Notebook: nanobody designs against 3'(2'),5'-bisphosphate nucleotidase

The target is 3'(2'),5'-bisphosphate nucleotidase from Gammaproteobacteria, possibly one domain of it.

Target sequence: MVGVRKQIQVRDARPPLVVISRSHADAELKEYLQQLGEHQTTSIGSSLKFCLVAEGQAQLYPRFGPTNIWDTAAGHAVAAAAGAHVHDWQGKPLDYTPRESFLNPGFRVSIY

Starting nanobody, numbered sequentially like the target: EVQLVESGGGLVQAGGSLRLSCVASGIPLNGYFNAWYRQPPGNERDWVATIEFNVPLYADSVKGRFTVSRDNAKNTLYLQMNSLEPEDTATYYCWDQKNKIWGQGTLVTVSS

Co-folded model of the target and the binder:
């Protein structure tokens, strides 16, 4: 049997599928989705949200609240390797260099 | 050739308005992350506004005064600047995250 290697990569789809947190109705998220226009949503917990974007199932994962770097680092690596951006809302990559605070700002995992 | 070209800068009195344009060639802007930054004289480049898909975000210092928009048919990013203040004086740059390119900048000078 010939093995098939599955390459994880992002996929542009319009309207976009947006991954949201299962646990919270966020006022910032509601406003974001209203402004986004036509979209679909899916909700899932934990770092799996990064994986859905990396695998091309979803196109956006917006996060407005703070996160700890140890909760995002692995998902970030997977998503970036697949071609997604894991950037704050100014477009800067999330930064894991040693520092006084281990909190990330708000960010998005985006194929755009 | 891939490039971003800003225009619309100039000298304006405080309280006035300007509209900046950033024309992209060689790359589409449609739906992608684009941003405006500005560099005041002698200072670092500061984030002003972001648009991704249809969703704008603004720095607190410009909320309510500036509006970012994009015309996909013209492949052009805009920044409408109203109620200008002397502290808005800066060279304004557009940014395309997907291709990681900056424009050359357009100077805005706001006199009191």
């Amino acid at each position: 049997m010939v093995g098939v290697r599955k390459q994880i990569q992002v996929r542009d789809a319009r309207p976009p599928l947006v991954v949201i947190s299962r646990s919270h109705a966020d006022a910032e998220l509601k406003e974001y989705l209203q402004q986004l226009g036509e979209h679909q949503t899916t909700s899932i917990g934990s770092s799996l949200k990064f994986c859905l974007v990396a695998e091309g199932q979803a196109q956006l994962y917006p996060r407005f609240g703070p996160t700890n770097i140890w909760d995002t680092a692995a998902g970030h690596a997977v998503a970036a390797a697949a071609g997604a951006h894991v950037h704050d809302w100014q477009g800067k990559p999330l930064d894991y260099t040693p520092r006084e605070s281990f909190l990330n700002p708000g960010f998005r995992v985006s194929i755009y | 050739e891939v490039q971003l070209v800003e225009s619309g800068g100039g000298l304006v009195q405080a309280g006035g308005s300007l509209r900046l344009s950033c024309v992209a060639s060689g790359i589409p802007l449609n739906g992608y992350f684009n941003a405006w930054y500005r560099q005041p004289p002698g200072n670092e480049r500061d984030w002003v506004a972001t648009i991704e898909f249809n969703v704008p975000l603004y720095a607190d210092s410009v909320k309510g005064r500036f509006t970012v928009s994009r015309d996909n048919a013209k492949n052009t990013l805009y920044l409408q600047m109203n109620s200008l203040e002397p502290e808005d004086t800066a060279t304004y740059y557009c940014w395309d995250q997907k291709n990681k390119i900056w424009g050359q900048g357009t100077l805005v000078t706001v006199s009191s």

Every structure and every outcome below is a prediction model's view of the interface; nothing here was measured in a laboratory.

Round 1. The mutations are p.Gly31Asp + p.Val55Trp. Gly31, in CDR1, only grazes the target's Arg14 and Tyr112. Val55, in CDR2, rests against target Tyr32, Gln35 and Leu36. The double mutant comes out ahead of the starting design in the prediction and becomes the parent, carrying Asp31 and Trp55. Trp55 now reaches target Glu31, Tyr32, Gln35, Phe64 and Trp89, while Asp31 has only slight contact with Arg14. Binder Glu52 gives up a hydrogen bond to target Ser110 and takes one to Tyr32. The likely gain is the broad aromatic surface of Trp55, though Asp31 came with it and may share the credit.

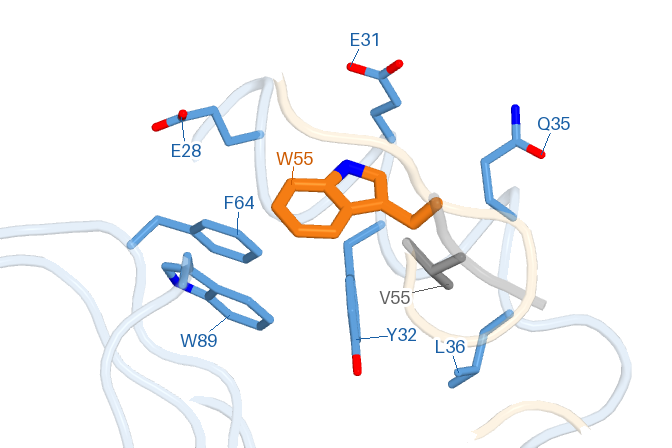
Close-up of p.Val55Trp beside target Glu31, Tyr32, Gln35, Phe64 and Trp89, with the old side chain gray, the new one orange and the target's residues blue. Dashes in these pictures mark polar contacts in a single prediction; the text follows the consensus of the predictions, so the two can differ.

Round 2. Next come p.Phe53Leu + p.Gln97Glu. In the parent, Phe53 of CDR2 sits on target Leu36 and Tyr112, and Gln97 of CDR3 lies against target His87 and Gly91. This pair comes out behind in the prediction, so the parent stays. The whole binder shifts: Leu53 touches Arg14, Pro16, Leu36 and Tyr112, and Glu97 touches His85 and His87. Binder Phe33 meanwhile loses Trp89, Gln90 and Gly91. That loss of nonpolar contact may outweigh what the new residues pick up, but the two mutations cannot be separated.

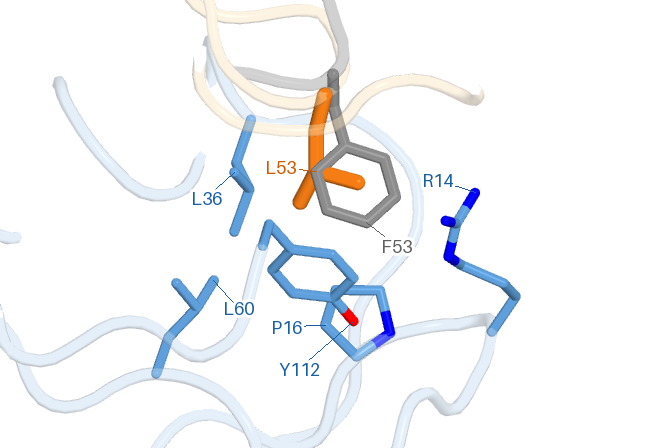
Close-up of p.Phe53Leu near target Arg14, Pro16, Leu36 and Tyr112, with the old binder laid onto the new pose.

Round 3. The mutations are p.Tyr32Trp + p.Asn54Gln. Tyr32, in CDR1, stacks against target Tyr112. Asn54, in CDR2, lies on target Gln35 and shares a backbone-to-backbone hydrogen bond with it. The prediction puts this variant far behind the parent, which is kept. The model settles on no reliable placement, so there are no new contacts to read. Both replacements are larger than the originals, and crowding is one possible cause.

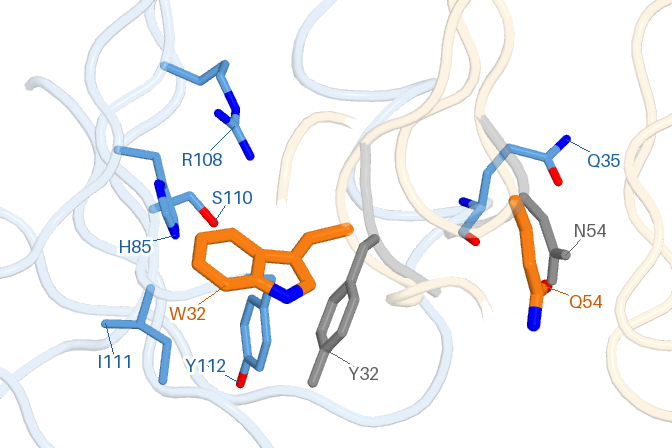
Close-up of p.Tyr32Trp and p.Asn54Gln near target Gln35 and Tyr112, with the variant laid onto the earlier design's pose.

Round 4. Here p.Asn54His + p.Gln97Thr are tried. Asn54 has its backbone bond and side-chain contact with target Gln35; Gln97 touches target His87 and Gly91. The variant comes out behind in the prediction, and the parent is unchanged. His54 keeps both of the Asn54 interactions, whereas Thr97 holds His87 but loses Gly91. The shorter Thr97 side chain may therefore contribute to the drop; the contacts show no fault in His54, though they do not clear it either.

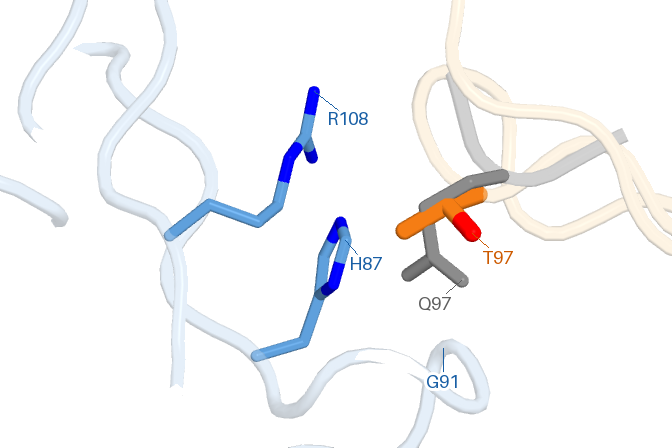
Close-up of p.Gln97Thr beside target His87 and Gly91.

Round 5. The mutations are p.Tyr32Asn + p.Pro56Ser. Tyr32 stacks on target Tyr112, while Pro56, in CDR2, has no lasting contact with the target. In the prediction this pair comes out ahead, and the new parent carries Asn32 and Ser56. Asn32 makes only light contact with Tyr112, and Ser56 still has no steady partner. The contacts do not explain the gain, since one of them has weakened. Perhaps a small polar side chain is better suited than an aromatic one to a partly exposed spot.

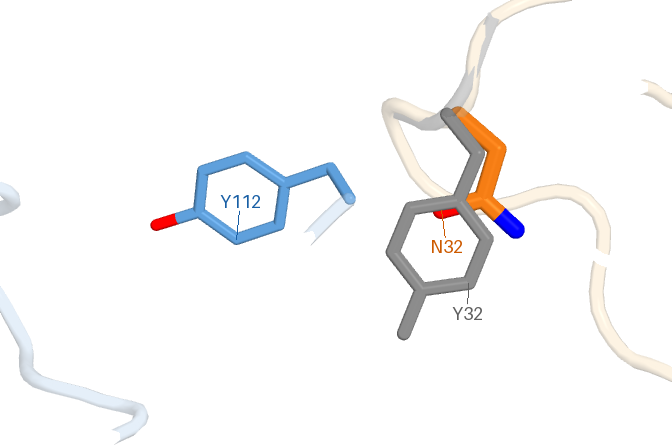
Close-up of p.Tyr32Asn beside target Tyr112.

Round 6. Now p.Glu52Leu + p.Asn54Gly. Glu52, in CDR2, forms a salt bridge with target Arg108 and a hydrogen bond to target Tyr32; Asn54 holds target Gln35 through backbone and side chain. Behind the parent is where the prediction places this one, so nothing is carried forward. Leu52 leans on Tyr112 instead, and the backbone bond at Gly54 moves to Leu36. New hydrogen bonds from binder Asn30 and Asn32 to Arg14 do not rescue it. A nonpolar leucine cannot pair with the positive charge of Arg108, which probably costs something.

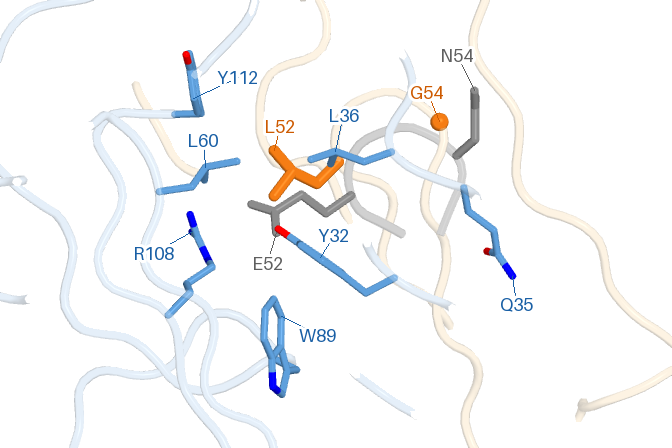
Close-up of p.Glu52Leu and p.Asn54Gly near target Tyr32, Gln35, Leu36, Arg108 and Tyr112.

Round 7. The mutations are p.Glu52Gln + p.Phe53Trp. Glu52 bridges to target Arg108 and bonds to Tyr32; Phe53 covers target Leu36, Leu60 and Tyr112. The result comes out far behind in the prediction, and the parent stands. Gln52 keeps the bond to Tyr32 but has no salt bridge. Trp53 gains Pro16 and a side-chain hydrogen bond to the backbone of Leu36, yet loses Leu60. Gln52 is close to Glu52 in size but uncharged, so the missing charge is a likely part of the loss, with Trp53 possibly adding to it.

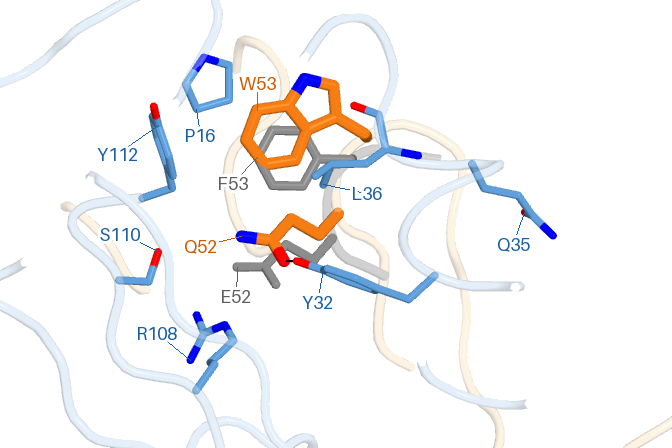
Close-up of p.Phe53Trp and p.Glu52Gln near target Pro16, Tyr32, Leu36, Arg108 and Tyr112.

Round 8. Two aromatic residues are exchanged for others: p.Phe33Trp + p.Phe53Tyr. Phe33, in CDR1, nestles among target His87, Trp89, Gln90, Gly91 and Arg108, and Phe53 covers Leu36, Leu60 and Tyr112. Far behind the parent, says the prediction, and the parent remains. Trp33 retains its neighbors except Trp89. Tyr53 wins a hydrogen bond to Arg14 but holds only Leu36 of its former nonpolar contacts. The polar hydroxyl of tyrosine may fit poorly in a mostly greasy spot, though Trp33 could be equally to blame.

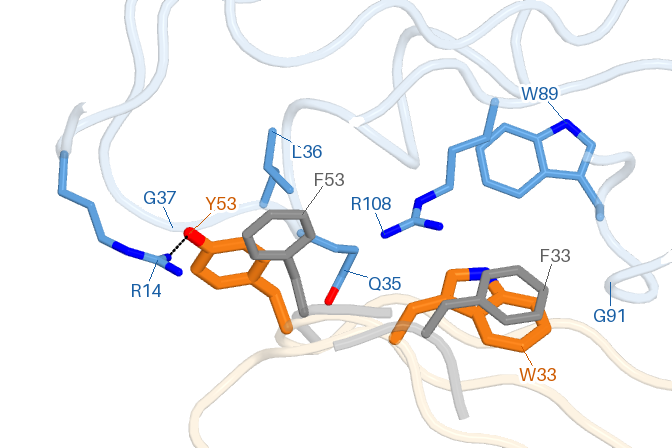
Close-up of p.Phe33Trp and p.Phe53Tyr near target Arg14, Leu36, Trp89, Gly91 and Arg108.

Round 9. The mutations are p.Asn54Gly + p.Trp55Ala. Asn54 is tied to target Gln35, and Trp55 spreads over Glu31, Tyr32, Gln35, Phe64 and Trp89. This variant comes out level with the parent in the prediction, and the parent is retained. Ala55 keeps Tyr32 and Gln35 and adds Leu36, while Gly54 makes its backbone bond to Leu36. Binder Phe33 loses His87 and Trp89, but Asn30 and Asn32 gain hydrogen bonds to Arg14. These new polar contacts may offset the lost aromatic surface.

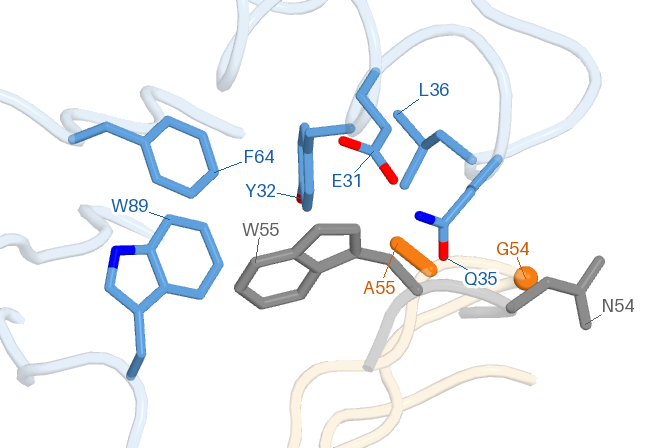
Close-up of p.Trp55Ala and p.Asn54Gly near target Glu31, Tyr32, Gln35, Leu36, Phe64 and Trp89.

Round 10. Here p.Phe33Gly + p.Asn54Lys are introduced. Phe33 fills its place among target His87, Trp89, Gln90, Gly91 and Arg108; Asn54 holds Gln35. The pair comes out behind in the prediction, leaving the parent in place. The pose moves. Gly33 has little more than a brush with Tyr112, and Lys54 hardly meets Gln35 and Leu36. Side-chain bonds from binder Tyr37 and Thr50 to the target's backbone at Gln90 and Trp89 also disappear. Glycine has no side chain to replace the phenylalanine, a probable contributor.

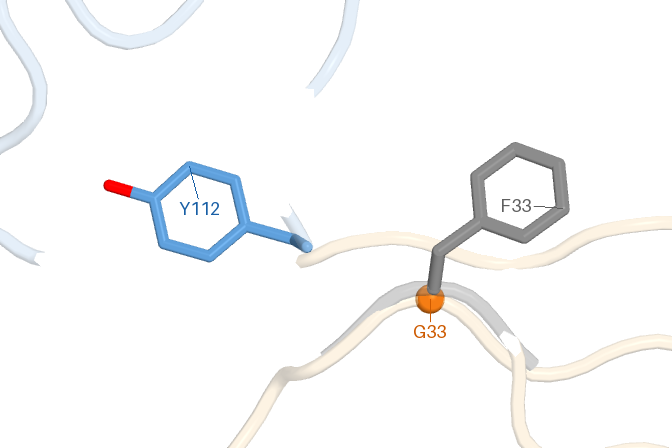
Close-up of p.Phe33Gly near target Tyr112, with the old binder laid onto the new pose.

Round 11. The mutations are p.Phe33Val + p.Asn54Thr, at the same two positions, whose parent contacts are as in round 10. This time the variant comes out far behind in the prediction, and the parent is kept. No trustworthy arrangement emerges, so the contacts of Val33 and Thr54 remain unknown. Valine is smaller than phenylalanine and may leave space unfilled, but that is only a guess.

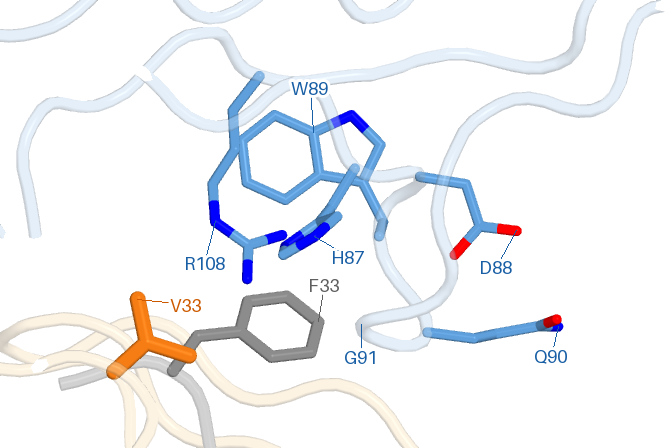
Close-up of p.Phe33Val near target His87, Trp89, Gln90, Gly91 and Arg108.

Round 12. Now p.Trp55Ala + p.Gln97Glu. Trp55 spans target Glu31, Tyr32, Gln35, Phe64 and Trp89; Gln97 touches His87 and Gly91. The prediction has the double mutant coming out behind, with no change of parent. Ala55 keeps Tyr32 and Gln35 and meets Leu36. Glu97 bonds to His87, touches His85 and forms a salt bridge with Arg108, but lets go of Gly91. Binder Phe33 also loses His87, Trp89 and Gln90. An added salt bridge evidently does not make up for the nonpolar contact lost elsewhere.

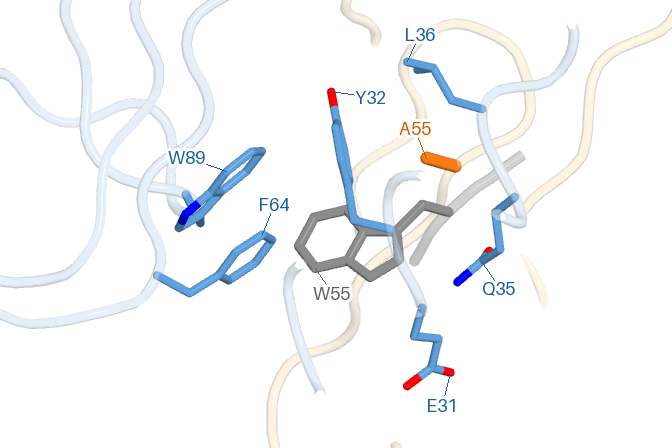
Close-up of p.Trp55Ala near target Glu31, Tyr32, Gln35, Leu36, Phe64 and Trp89.

Round 13. The mutations are p.Asn32Phe + p.Trp55Leu. Asn32 lightly meets target Tyr112, and Trp55 has its five-residue spread. Once more the variant comes out behind in the prediction; the parent holds. Phe32 does settle on Tyr112, but Leu55 keeps only Tyr32 and Trp89. The hydrogen bond from Glu52 to Tyr32 and the backbone bond between Asn54 and Gln35 are gone as well. The smaller, non-aromatic Leu55 probably covers too little surface, and Phe32 does not compensate.

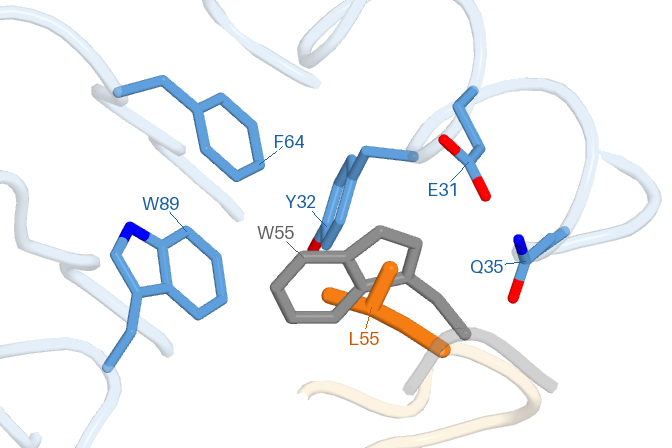
Close-up of p.Trp55Leu near target Glu31, Tyr32, Gln35, Phe64 and Trp89.

Round 14. Next, p.Phe33Ile + p.Glu52Thr. Phe33 sits among target His87, Trp89, Gln90, Gly91 and Arg108, and Glu52 pairs with Arg108 and Tyr32. The prediction drops this variant far behind, and the parent is untouched. With no dependable pose, its new contacts cannot be described. Threonine carries no charge to answer Arg108, which may matter here, but Ile33 is not excluded.

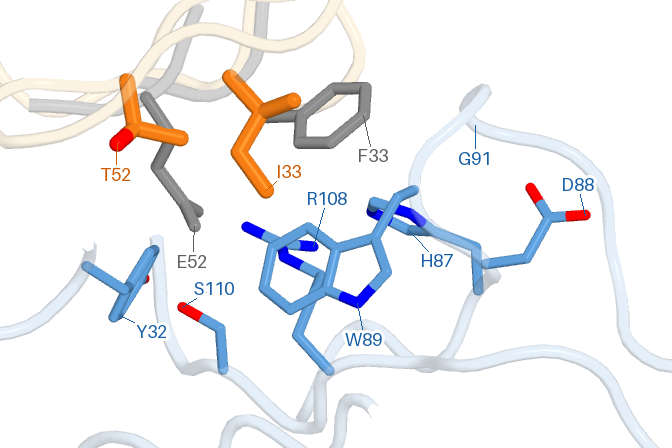
Close-up of p.Phe33Ile and p.Glu52Thr near target Tyr32, Trp89, Gly91 and Arg108, with the variant laid onto the earlier design's pose.

Round 15. The mutations are p.Phe33Leu + p.Phe53Ile. Phe33 has the same five target neighbors as before, and Phe53 covers Leu36, Leu60 and Tyr112. The variant comes out far behind in the prediction, so the parent continues. Ile53 touches the same three residues as Phe53, while Leu33 keeps only Gly91 and Arg108. Glu52 loses its bond to Tyr32, and Asn54 its backbone bond to Gln35. Losing those polar ties may hurt, but the contacts do not show which mutation causes it.

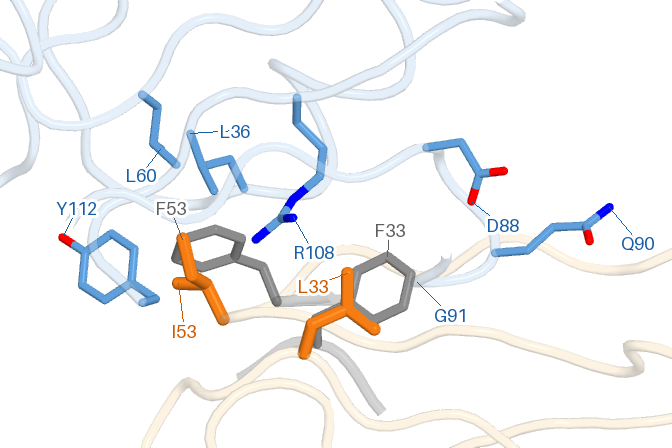
Close-up of p.Phe33Leu and p.Phe53Ile near target Leu36, Leu60, Gly91, Arg108 and Tyr112.

Round 16. Here p.Phe33Leu + p.Gln97Ser are combined. Phe33 occupies its usual place, and Gln97 touches target His87 and Gly91. The pair comes out ahead in the prediction, and the parent now carries Leu33 and Ser97. Leu33 rests on Trp89, Gly91 and Arg108, and Ser97 stays on Gly91. Binder Trp95 gains a side-chain hydrogen bond to the backbone of Gly91, Tyr37 reaches Lys92, and Asn32 meets Tyr112 more fully. Two smaller side chains may let their neighbors settle closer; which one matters more is unknown.

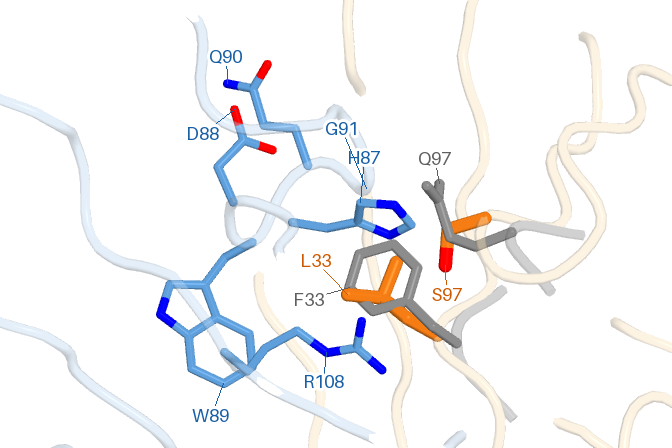
Close-up of p.Phe33Leu and p.Gln97Ser near target His87, Trp89, Gln90, Gly91 and Arg108.

Round 17. The mutations are p.Glu52Tyr + p.Lys98Arg. Glu52 bridges to target Arg108 and bonds to Tyr32; Lys98, in CDR3, lies against His85 and Tyr112. Far behind is again the prediction's verdict, and the parent is preserved. The model finds no convincing pose. Tyrosine lacks the negative charge that faces Arg108, a plausible reason, whereas arginine at least keeps lysine's positive charge.

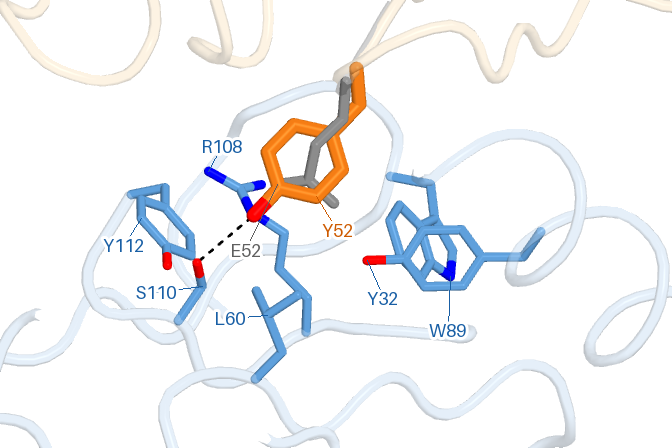
Close-up of p.Glu52Tyr near target Tyr32, Trp89, Arg108 and Tyr112.

Round 18. Last, p.Glu52Leu + p.Trp55Ala. Glu52 has its salt bridge to target Arg108 and bond to Tyr32, and Trp55 its wide contact with Glu31, Tyr32, Gln35, Phe64 and Trp89. The variant comes out far behind in the prediction, and the parent stays. Leu52 touches Trp89 and Arg108 and makes a backbone bond to Tyr32; Ala55 keeps Tyr32 and Gln35 and adds Leu36. Ser56 gains hydrogen bonds to Gln35, but Asn54 loses its own. Losing the charge pair and the aromatic surface together is the likely cost.

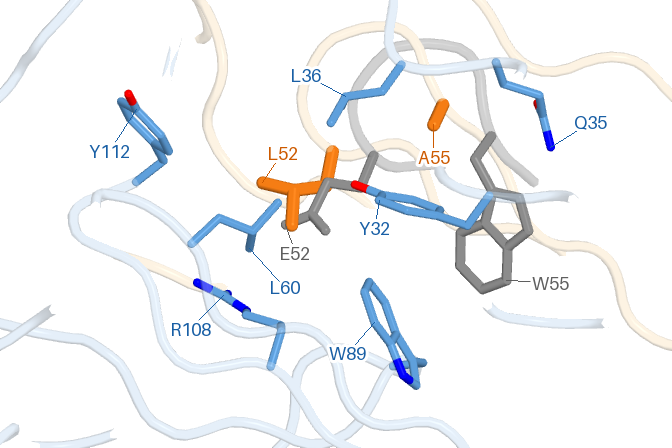
Close-up of p.Glu52Leu and p.Trp55Ala near target Tyr32, Gln35, Leu36, Trp89 and Arg108.

The overall best is the parent from round 16, predicted to be far better than the starting design. It carries p.Gly31Asp + p.Tyr32Asn + p.Phe33Leu + p.Val55Trp + p.Pro56Ser + p.Gln97Ser.

Final sequence: EVQLVESGGGLVQAGGSLRLSCVASGIPLNDNLNAWYRQPPGNERDWVATIEFNWSLYADSVKGRFTVSRDNAKNTLYLQMNSLEPEDTATYYCWDSKNKIWGQGTLVTVSS

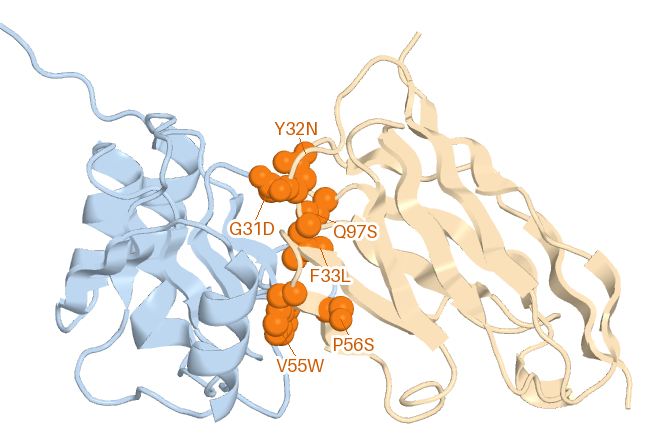
The whole final complex, with the target pale blue, the binder pale orange and the side chains that differ from the start shown as orange spheres.

What this target wants from a binder, as far as the predictions go, is an acid in the middle of CDR2 with nonpolar side chains around it. Position 52 should stay glutamate, facing target Arg108 and Tyr32: leucine, glutamine, threonine and tyrosine all fall behind, though always alongside another mutation. Position 53 favors phenylalanine against Leu36 and Tyr112, since leucine, isoleucine, tryptophan and tyrosine all lose in their pairs. At 54, asparagine is the safe choice beside Gln35; no replacement comes out ahead, and glycine draws level only together with Ala55.

Position 55 favors a broad aromatic such as tryptophan across Glu31, Tyr32, Gln35, Phe64 and Trp89. That preference is softer, because alanine there also draws level once. At 32, small and polar asparagine is preferred over large aromatics. At 33, leucine works with Ser97 but not with Ile53, so its value depends on its partner. At 97, serine beside Gly91 is favored in that same pairing, while glutamate and threonine fall behind in theirs. Asp31 ends up in a predicted salt bridge with Arg14, but its own share of the gain is untested.

The predictions advise against removing the charge at 52, adding bulk at 32, or trading nonpolar contact for an extra salt bridge at 97. Because every round changes two residues, single mutations would be the clearest next test.